# Fitting an antibody Fv to an acyl carrier protein

The binder covers a largely helical face of an acyl carrier protein from Fulvivirga, where aliphatic and aromatic side chains lie among polar ones. All structures and binding outcomes here are computed, not measured.

Target sequence: MANNVDKDKIQNFIINELSALLKIDSDKIDPSIEFLNLGIDSLTGLNLMTKLENLLKMELDPIMFWNYPTIEKLSEHLSTKTSAL

Starting binder: VH: EVQLQESGPSLVKPSQTLSLTCSVTGDPIEGESWSWIRKFPGNKLEYMGYILPEGGTVYHPSLKSRISITRDTSKNQYYLQLNSVTTEDTATYYCASMDGNVWGAGTTVTVSS VL: DIVLTQSPATLSVTPGDSVSLSCRASQSVSYLLHWYQQKSHESPRLLIKYASTLMSGIPSRFSGSGSGTDFTLSINSVETEDFGMYFCQQGFEPPFTFGGGTKLEIK

The predicted pose of the binder on its target:
Amino acid sequence: MANNVDKDKIQNFIINELSALLKIDSDKIDPSIEFLNLGIDSLTGLNLMTKLENLLKMELDPIMFWNYPTIEKLSEHLSTKTSAL
Amino acid sequence: EVQLQESGPSLVKPSQTLSLTCSVTGDPIEGESWSWIRKFPGNKLEYMGYILPEGGTVYHPSLKSRISITRDTSKNQYYLQLNSVTTEDTATYYCASMDGNVWGAGTTVTVSS
Amino acid sequence: DIVLTQSPATLSVTPGDSVSLSCRASQSVSYLLHWYQQKSHESPRLLIKYASTLMSGIPSRFSGSGSGTDFTLSINSVETEDFGMYFCQQGFEPPFTFGGGTKLEIK
């Protein structure tokens, strides 16, 4: 079976990871705000992409953090990659 | 096998718009990210920007006010437009896949009166 | 912008010599450092991605090492086809940047 993970599951995973990293409540994390404006730097972005590789069981190009720079955009893009399998 | 080829003018006058085409064969362009990179006299390379599979663009901040990267999926081409050129835009221009695996041969553009 | 400083600017060697080319970043780029070769009248060719991953079709005499700010491209037993320019490029954060290059030339 391919790893079909929908956008909402991916988005919630990212929110939970960022909640832990930023030490703020998950309901305070706006998925439409750019990662940099949430205070998430390049090293944190790289770490997040590694965790997403483990969740989705696929290799991900770390540049996606910059190409899809909000939780919403990244989740949408990644959901399309899992659907292609 | 994916191949890229740049085309466009070799001479552009200052203040005009530089327009280049990258023709891609061997793969549809809409599934990939595609870049424009230029090499100045003196061997300095600059990553100008790229276009994403969904059509969004990312530009070098110093070029953002005058650069446009677009595509035509029906022709399997993507384009560079650089407005208001000066002699400092004289360079060899390359199209390339964003992952760096495939490059065009490059086209030299001189900006001169 | 992240500045990549390559040294030496020119490296003159005899075929069969082993060489190392340096790339230093102005801040950490983790492992997201790539190496390109550009021979005269050719387009750049990707040799090494992610500091140490040798690309398909690249001879095993090429290798890369390093992380953070200091990176090395090594060529074991240089061949005549290896002469040309070598550039490093960081893919860690935009704007992505290139080093100034090292020219590898025949002594």

Numbering runs sequentially along each chain. Binder residues are marked VH or VL, and all others belong to the target. At the start, VL covers Ser42, Leu43, Leu46, Pro62, Ile63 and Trp66, while VH reaches Ile63, Asn67, Tyr68 and His77. Each design is built from, and compared with, the best so far: the incumbent.

## Design 1

Q: What do VH L52E, E54L and M98W with VL P94W do to predicted binding?

A: They impair it severely, and no reliable pose emerges. In CDR-H2, VH Leu52 rests against Asn67, and VH Glu54 hydrogen-bonds to Tyr68 and His77, which leucine's side chain cannot do. The tryptophans may crowd Ile63 and Trp66.

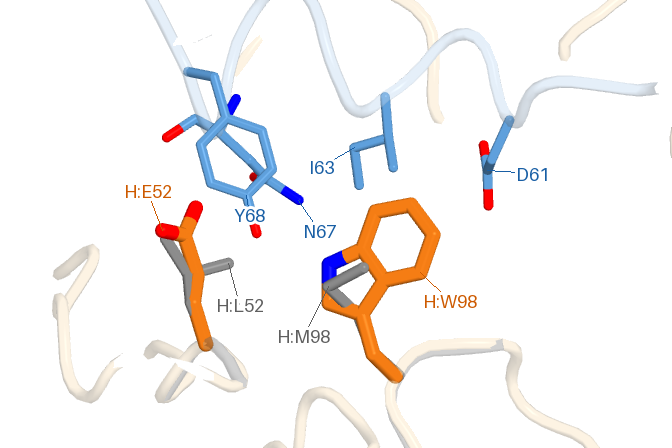
VH M98W and L52E overlaid on the earlier pose near Asp61, Ile63, Asn67 and Tyr68, with old side chains gray, new ones orange and target residues blue. Throughout, dashed lines are the polar contacts of just the one model drawn; the text counts only contacts that most of the models share.

## Design 2

Q: True or false: VH Y50R with M98A is predicted to bind less tightly than the incumbent.

A: True, far less tightly, with no dependable pose. VH Tyr50 hydrogen-bonds to Asn67, and VH Met98 in CDR-H3 lies against Ile63. Arginine brings charge to a neutral contact, and alanine probably leaves a gap.

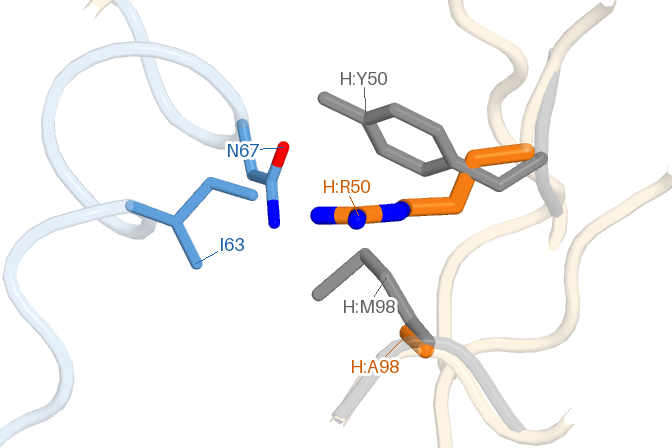
VH Y50R and M98A overlaid on the earlier pose near Ile63 and Asn67.

## Design 3

Q: What is the predicted binding consequence of VH Y50W with VL Y50L, F92W and F96L?

A: Decline. The pose is uncertain. The original aromatic rings meet Asn67 (VH Tyr50), Pro62 (VL Tyr50), Ser42 and Leu43 (VL Phe92), and Ile63 (VL Phe96). The replacements stay hydrophobic, suggesting that shape matters too.

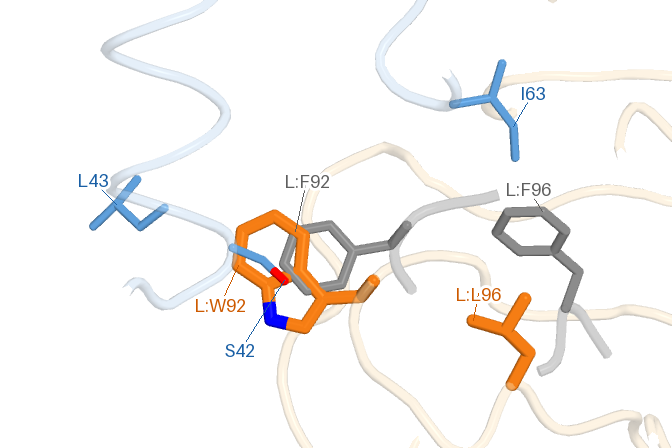
VL F92W and F96L beside Ser42, Leu43 and Ile63.

## Design 4

Q: Explain what VH L52I with E54D does to modelled binding.

A: It enhances binding. VH Ile52 keeps the Asn67 contact and adds Pro69. The shorter VH Asp54 trades hydrogen bonds with Tyr68 and His77 for a salt bridge to the positive Lys73. Either change may help, and both carry forward in the new incumbent.

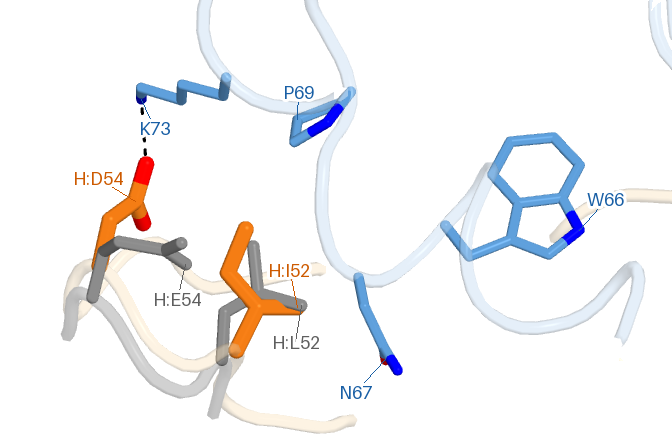
VH L52I and E54D near Trp66, Asn67, Pro69 and Lys73, with the old binder overlaid on the new pose.

## Design 5

Q: True or false: VH D54I with VL Y31N should bind less tightly than the incumbent in the model.

A: True, by a wide margin, and its placement is unresolved. Isoleucine cannot pair with Lys73's charge, and asparagine lacks the ring that VL Tyr31, in CDR-L1, sets against Pro62.

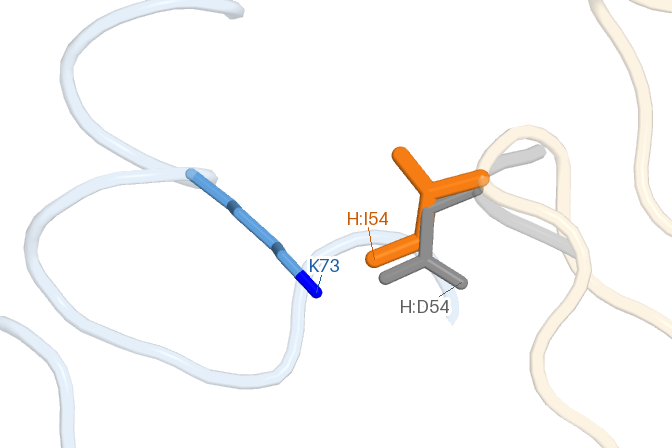
VH D54I overlaid on the earlier pose beside Lys73.

## Design 6

Q: What verdict describes the predicted effect of VH D54S, G55A, M98I and D99N?

A: Decline. The drop is large, and no firm pose is found. Serine removes the charge facing Lys73, and branched isoleucine may fit Ile63 less well than flexible methionine. In the incumbent, VH Gly55 has no lasting contact and VH Asp99 only grazes Ile63.

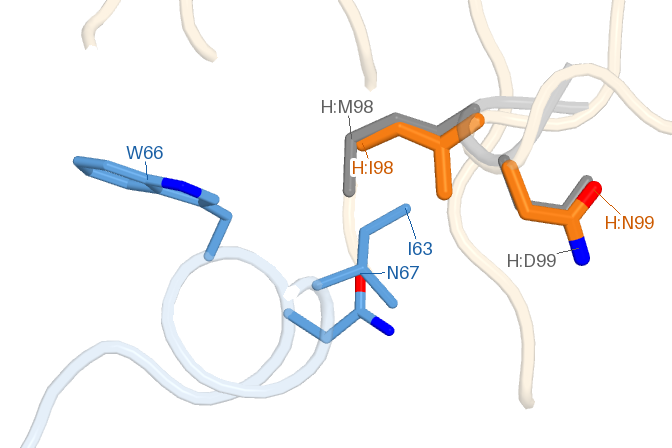
VH M98I and D99N overlaid on the earlier pose near Ile63, Trp66 and Asn67.

## Design 7

Q: How do VH E32D, M98I and D99N affect computed binding?

A: They weaken it greatly, leaving the pose undetermined although VH Asp54 is kept. VH Glu32 in CDR-H1 makes no stable contact, so suspicion falls on the CDR-H3 swaps beside Ile63.

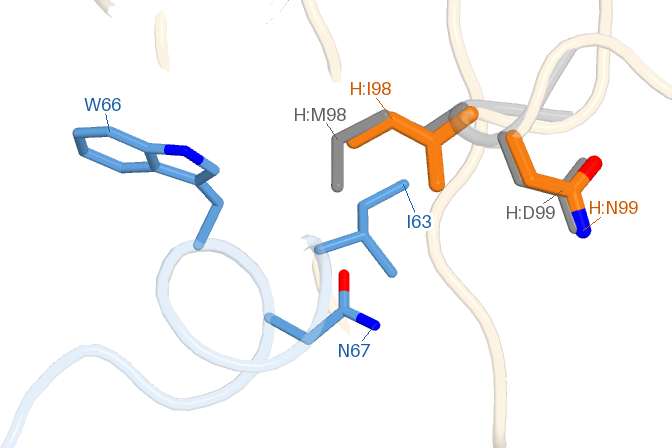
VH M98I and D99N overlaid on the earlier pose by Ile63, Trp66 and Asn67.

## Design 8

Q: True or false: VH I52L with VL V29I, S30V and L32V is predicted to bind less tightly than the incumbent.

A: False; it binds far more tightly in the model and becomes the incumbent. VL Val30 nestles against Leu46, which serine only brushed, plausibly improving hydrophobic cover. VL Val32 keeps Leu46 but releases Pro62, and VL Ile29 has no steady contact. VH Leu52 retains Asn67 and Pro69, while VL Glu93 regains a hydrogen bond to Ser42.

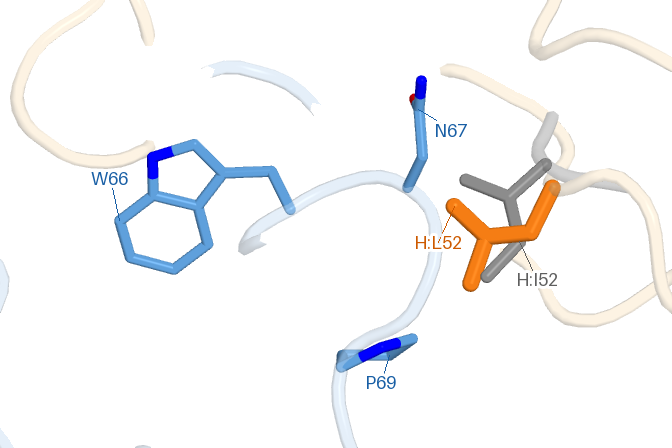
VH I52L beside Trp66, Asn67 and Pro69.

## Design 9

Q: Describe the expected binding consequence of VH L52Q with P53G.

A: Decline. It is steep, even though VH Gln52 hydrogen-bonds to the Trp66 backbone and still touches Pro69. Packing on Asn67 disappears, as does VH Pro53's contact with Tyr68. Glycine may also loosen CDR-H2.

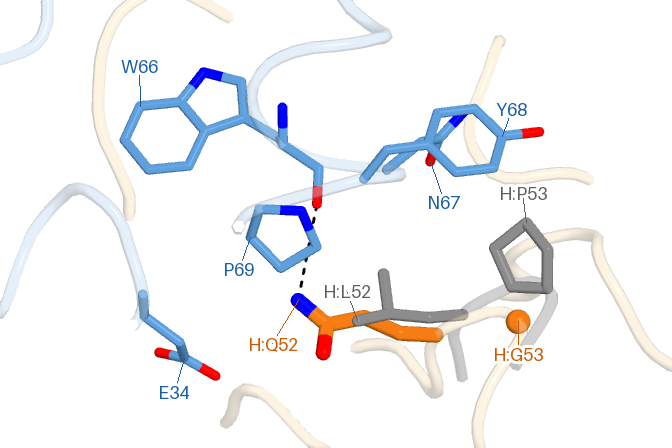
VH L52Q and P53G near Trp66, Asn67, Tyr68 and Pro69.

## Design 10

Q: Explain what VH S33T with VL F92T does to predicted binding.

A: It impairs binding heavily, with no trustworthy pose. VL Phe92 in CDR-L3 spans Ser42, Leu43 and Leu46, probably too much surface for threonine to cover. An added methyl may also disturb VH Ser33's hydrogen bond to Asn67.

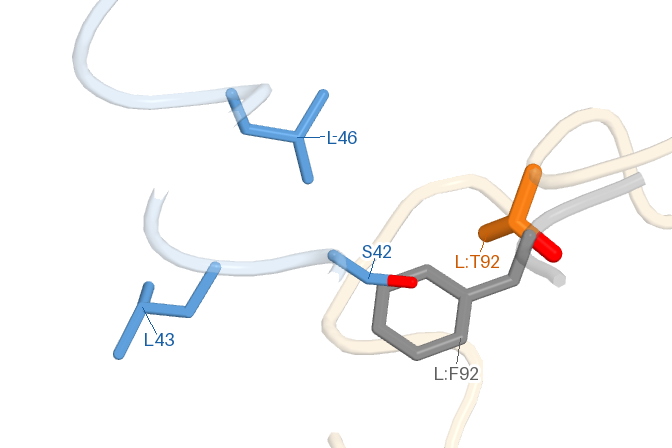
VL F92T beside Ser42, Leu43 and Leu46.

## Design 11

Q: True or false: VH M98W with VL F92N is expected to bind less tightly than the incumbent.

A: True, much less tightly, and the pose is unclear. Polar asparagine seems a poor partner for Leu43 and Leu46, while tryptophan may be too bulky where methionine meets Ile63.

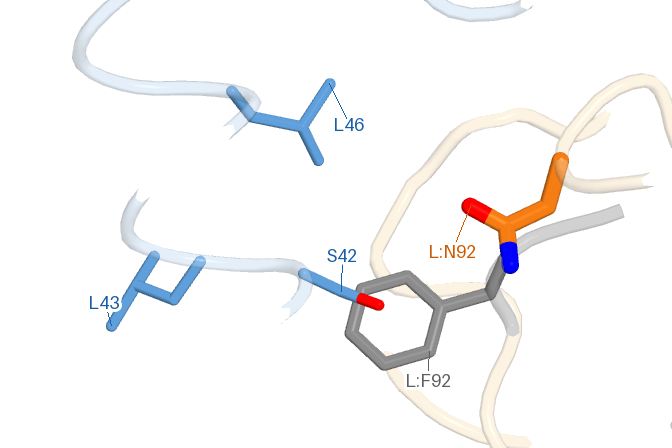
VL F92N facing Ser42, Leu43 and Leu46.

## Design 12

Q: Which word sums up the modelled binding effect of VH G31F and S33Y with VL E93I and F96L?

A: Decline. The loss is large, and the binder shifts. VH Phe31 reaches Ala84, and VH Tyr33 hydrogen-bonds to His77, where serine bonded to Asn67. VL Ile93 touches Trp66 but forfeits the Ser42 hydrogen bond, and VL Leu96 loses phenylalanine's Trp66 contact. CDR-H2 lets go of Tyr68, Pro69 and Lys73, which new contacts elsewhere apparently cannot offset.

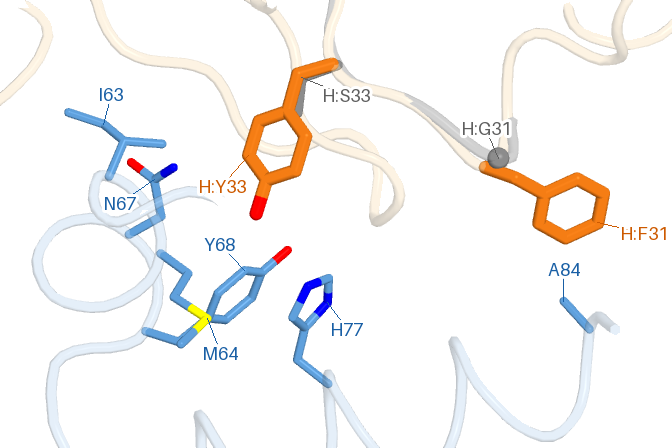
VH S33Y and G31F near Asn67, Tyr68, His77 and Ala84, with the old binder overlaid on the new pose.

## Design 13

Q: What do VH D54M with VL F92W and F96R do to computed binding?

A: They reduce it sharply, and no convincing pose remains. Methionine cannot form the Lys73 salt bridge, tryptophan may overfill the space by Leu43, and arginine puts charge where VL Phe96 meets Trp66.

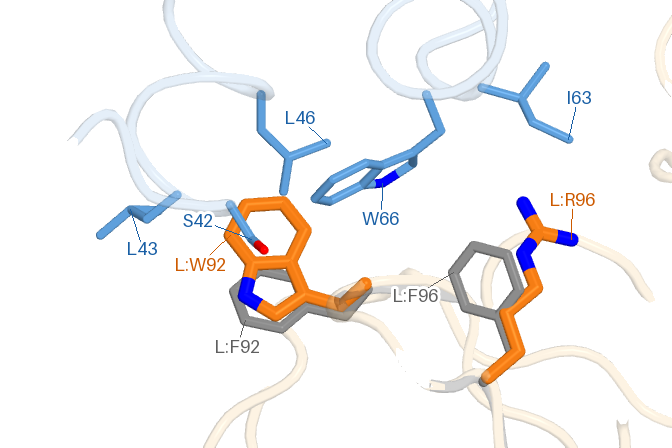
VL F92W and F96R overlaid on the earlier pose near Ser42, Leu43, Leu46 and Trp66.

## Design 14

Q: True or false: VH M98I with VL V30S has weaker predicted binding than the incumbent.

A: True, far weaker. VH Ile98 still contacts Ile63, whereas VL Ser30 hardly reaches Leu46. This points toward valine's hydrophobic contact, though the VH swap may contribute.

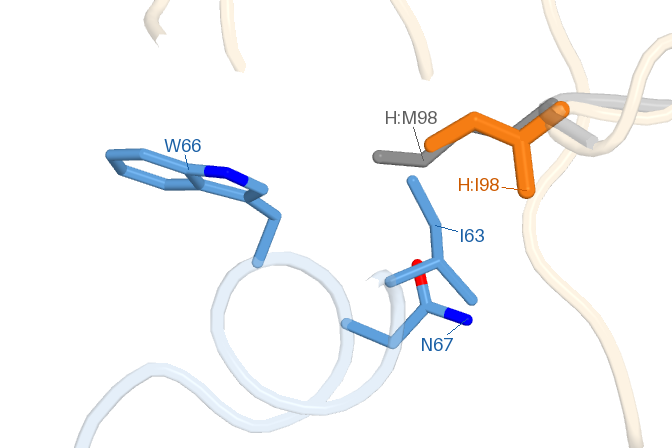
VH M98I beside Ile63, Trp66 and Asn67.

## Design 15

Q: Give a verdict on the predicted binding consequence of VH D54G with VL V32A and P94I.

A: Decline. It is pronounced, with no settled pose. Glycine drops the Lys73 salt bridge, alanine offers Leu46 less surface, and replacing the rigid VL Pro94 may reshape CDR-L3 against Trp66.

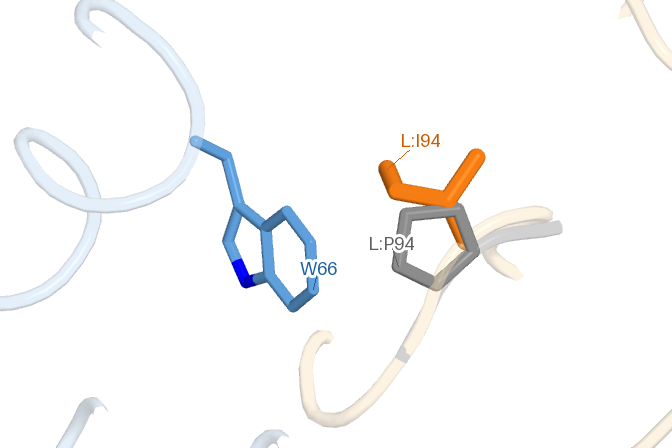
VL P94I overlaid on the earlier pose beside Trp66.

## Design 16

Q: Explain what VH S33G, D54S and D99N do to expected binding.

A: They impair it greatly, and the pose moves. The Asn67 hydrogen bond and Lys73 salt bridge dwindle to glancing contacts, and VH Asn99 loses aspartate's faint touch on Ile63. Those polar links probably help position VH.

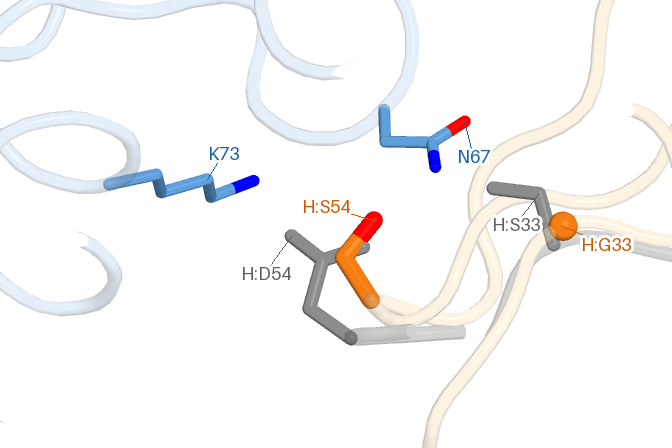
VH D54S and S33G beside Asn67 and Lys73.

## Design 17

Q: True or false: VH G31A and L52I with VL G91L are predicted to bind less tightly than the incumbent.

A: False; modelled binding is tighter, and the swaps are kept. VH Ala31 skims Tyr68 as glycine did, and VH Ile52 keeps Asn67 and Pro69. VL Leu91 lightly touches Ile63 as well as Trp66, and VL Glu93 now rests on Trp66. These small changes do not clearly explain the gain.

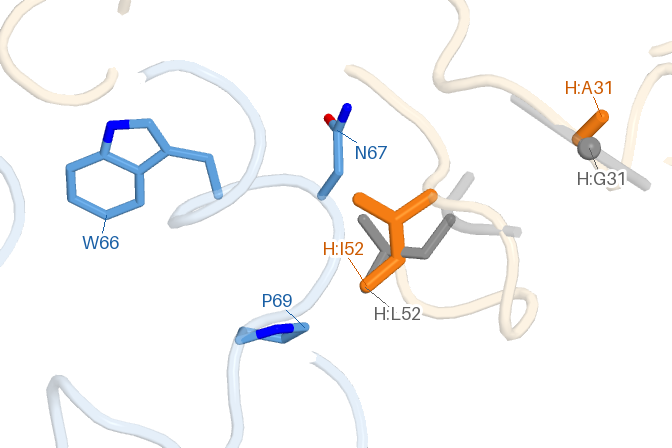
VH L52I and G31A near Trp66, Asn67 and Pro69.

## What the target wants

Design 17 is the best overall, with a confidently modelled interface and far better predicted binding than the start. It carries VH G31A, L52I and E54D, and VL V29I, S30V, L32V and G91L.

Final binder: VH: EVQLQESGPSLVKPSQTLSLTCSVTGDPIEAESWSWIRKFPGNKLEYMGYIIPDGGTVYHPSLKSRISITRDTSKNQYYLQLNSVTTEDTATYYCASMDGNVWGAGTTVTVSS VL: DIVLTQSPATLSVTPGDSVSLSCRASQSIVYVLHWYQQKSHESPRLLIKYASTLMSGIPSRFSGSGSGTDFTLSINSVETEDFGMYFCQQLFEPPFTFGGGTKLEIK

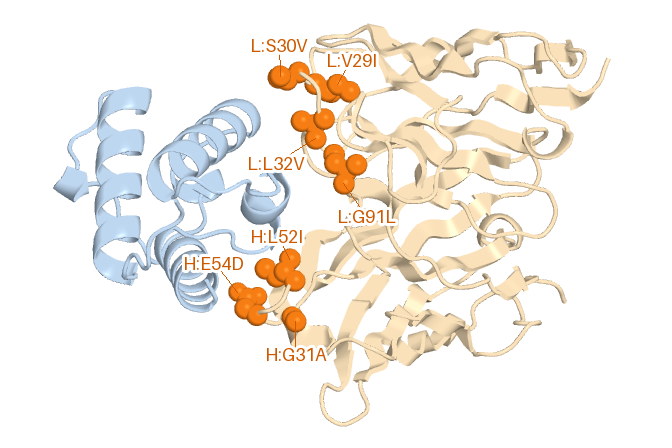
The final complex, with the target pale blue, the binder pale orange and side chains changed from the start as orange spheres.

No swap is tested alone, so preferences at single positions are inferences. The predictions favor hydrophobic cover for Leu43 and Leu46 from VL Val30, Tyr31, Val32 and Phe92. Ile63 and Trp66 suit flexible VH Met98 alongside the rings of VL Pro94 and Phe96. Asn67, Tyr68 and Pro69 suit leucine or isoleucine at VH 52, followed by VH Pro53.

Around this packing, the predictions favor polar partners: VH Ser33 for Asn67, VH Asp54 for Lys73, VL Glu93 for Ser42 and VL Tyr50 for Asp61. VH Asp99 sits near the like-charged Asp61, yet every design with asparagine there fares much worse.

They argue against removing the acid at VH 54, replacing VH Met98 or VL Phe92, adding bulk at VH 33, or putting small polar residues against the target's leucines.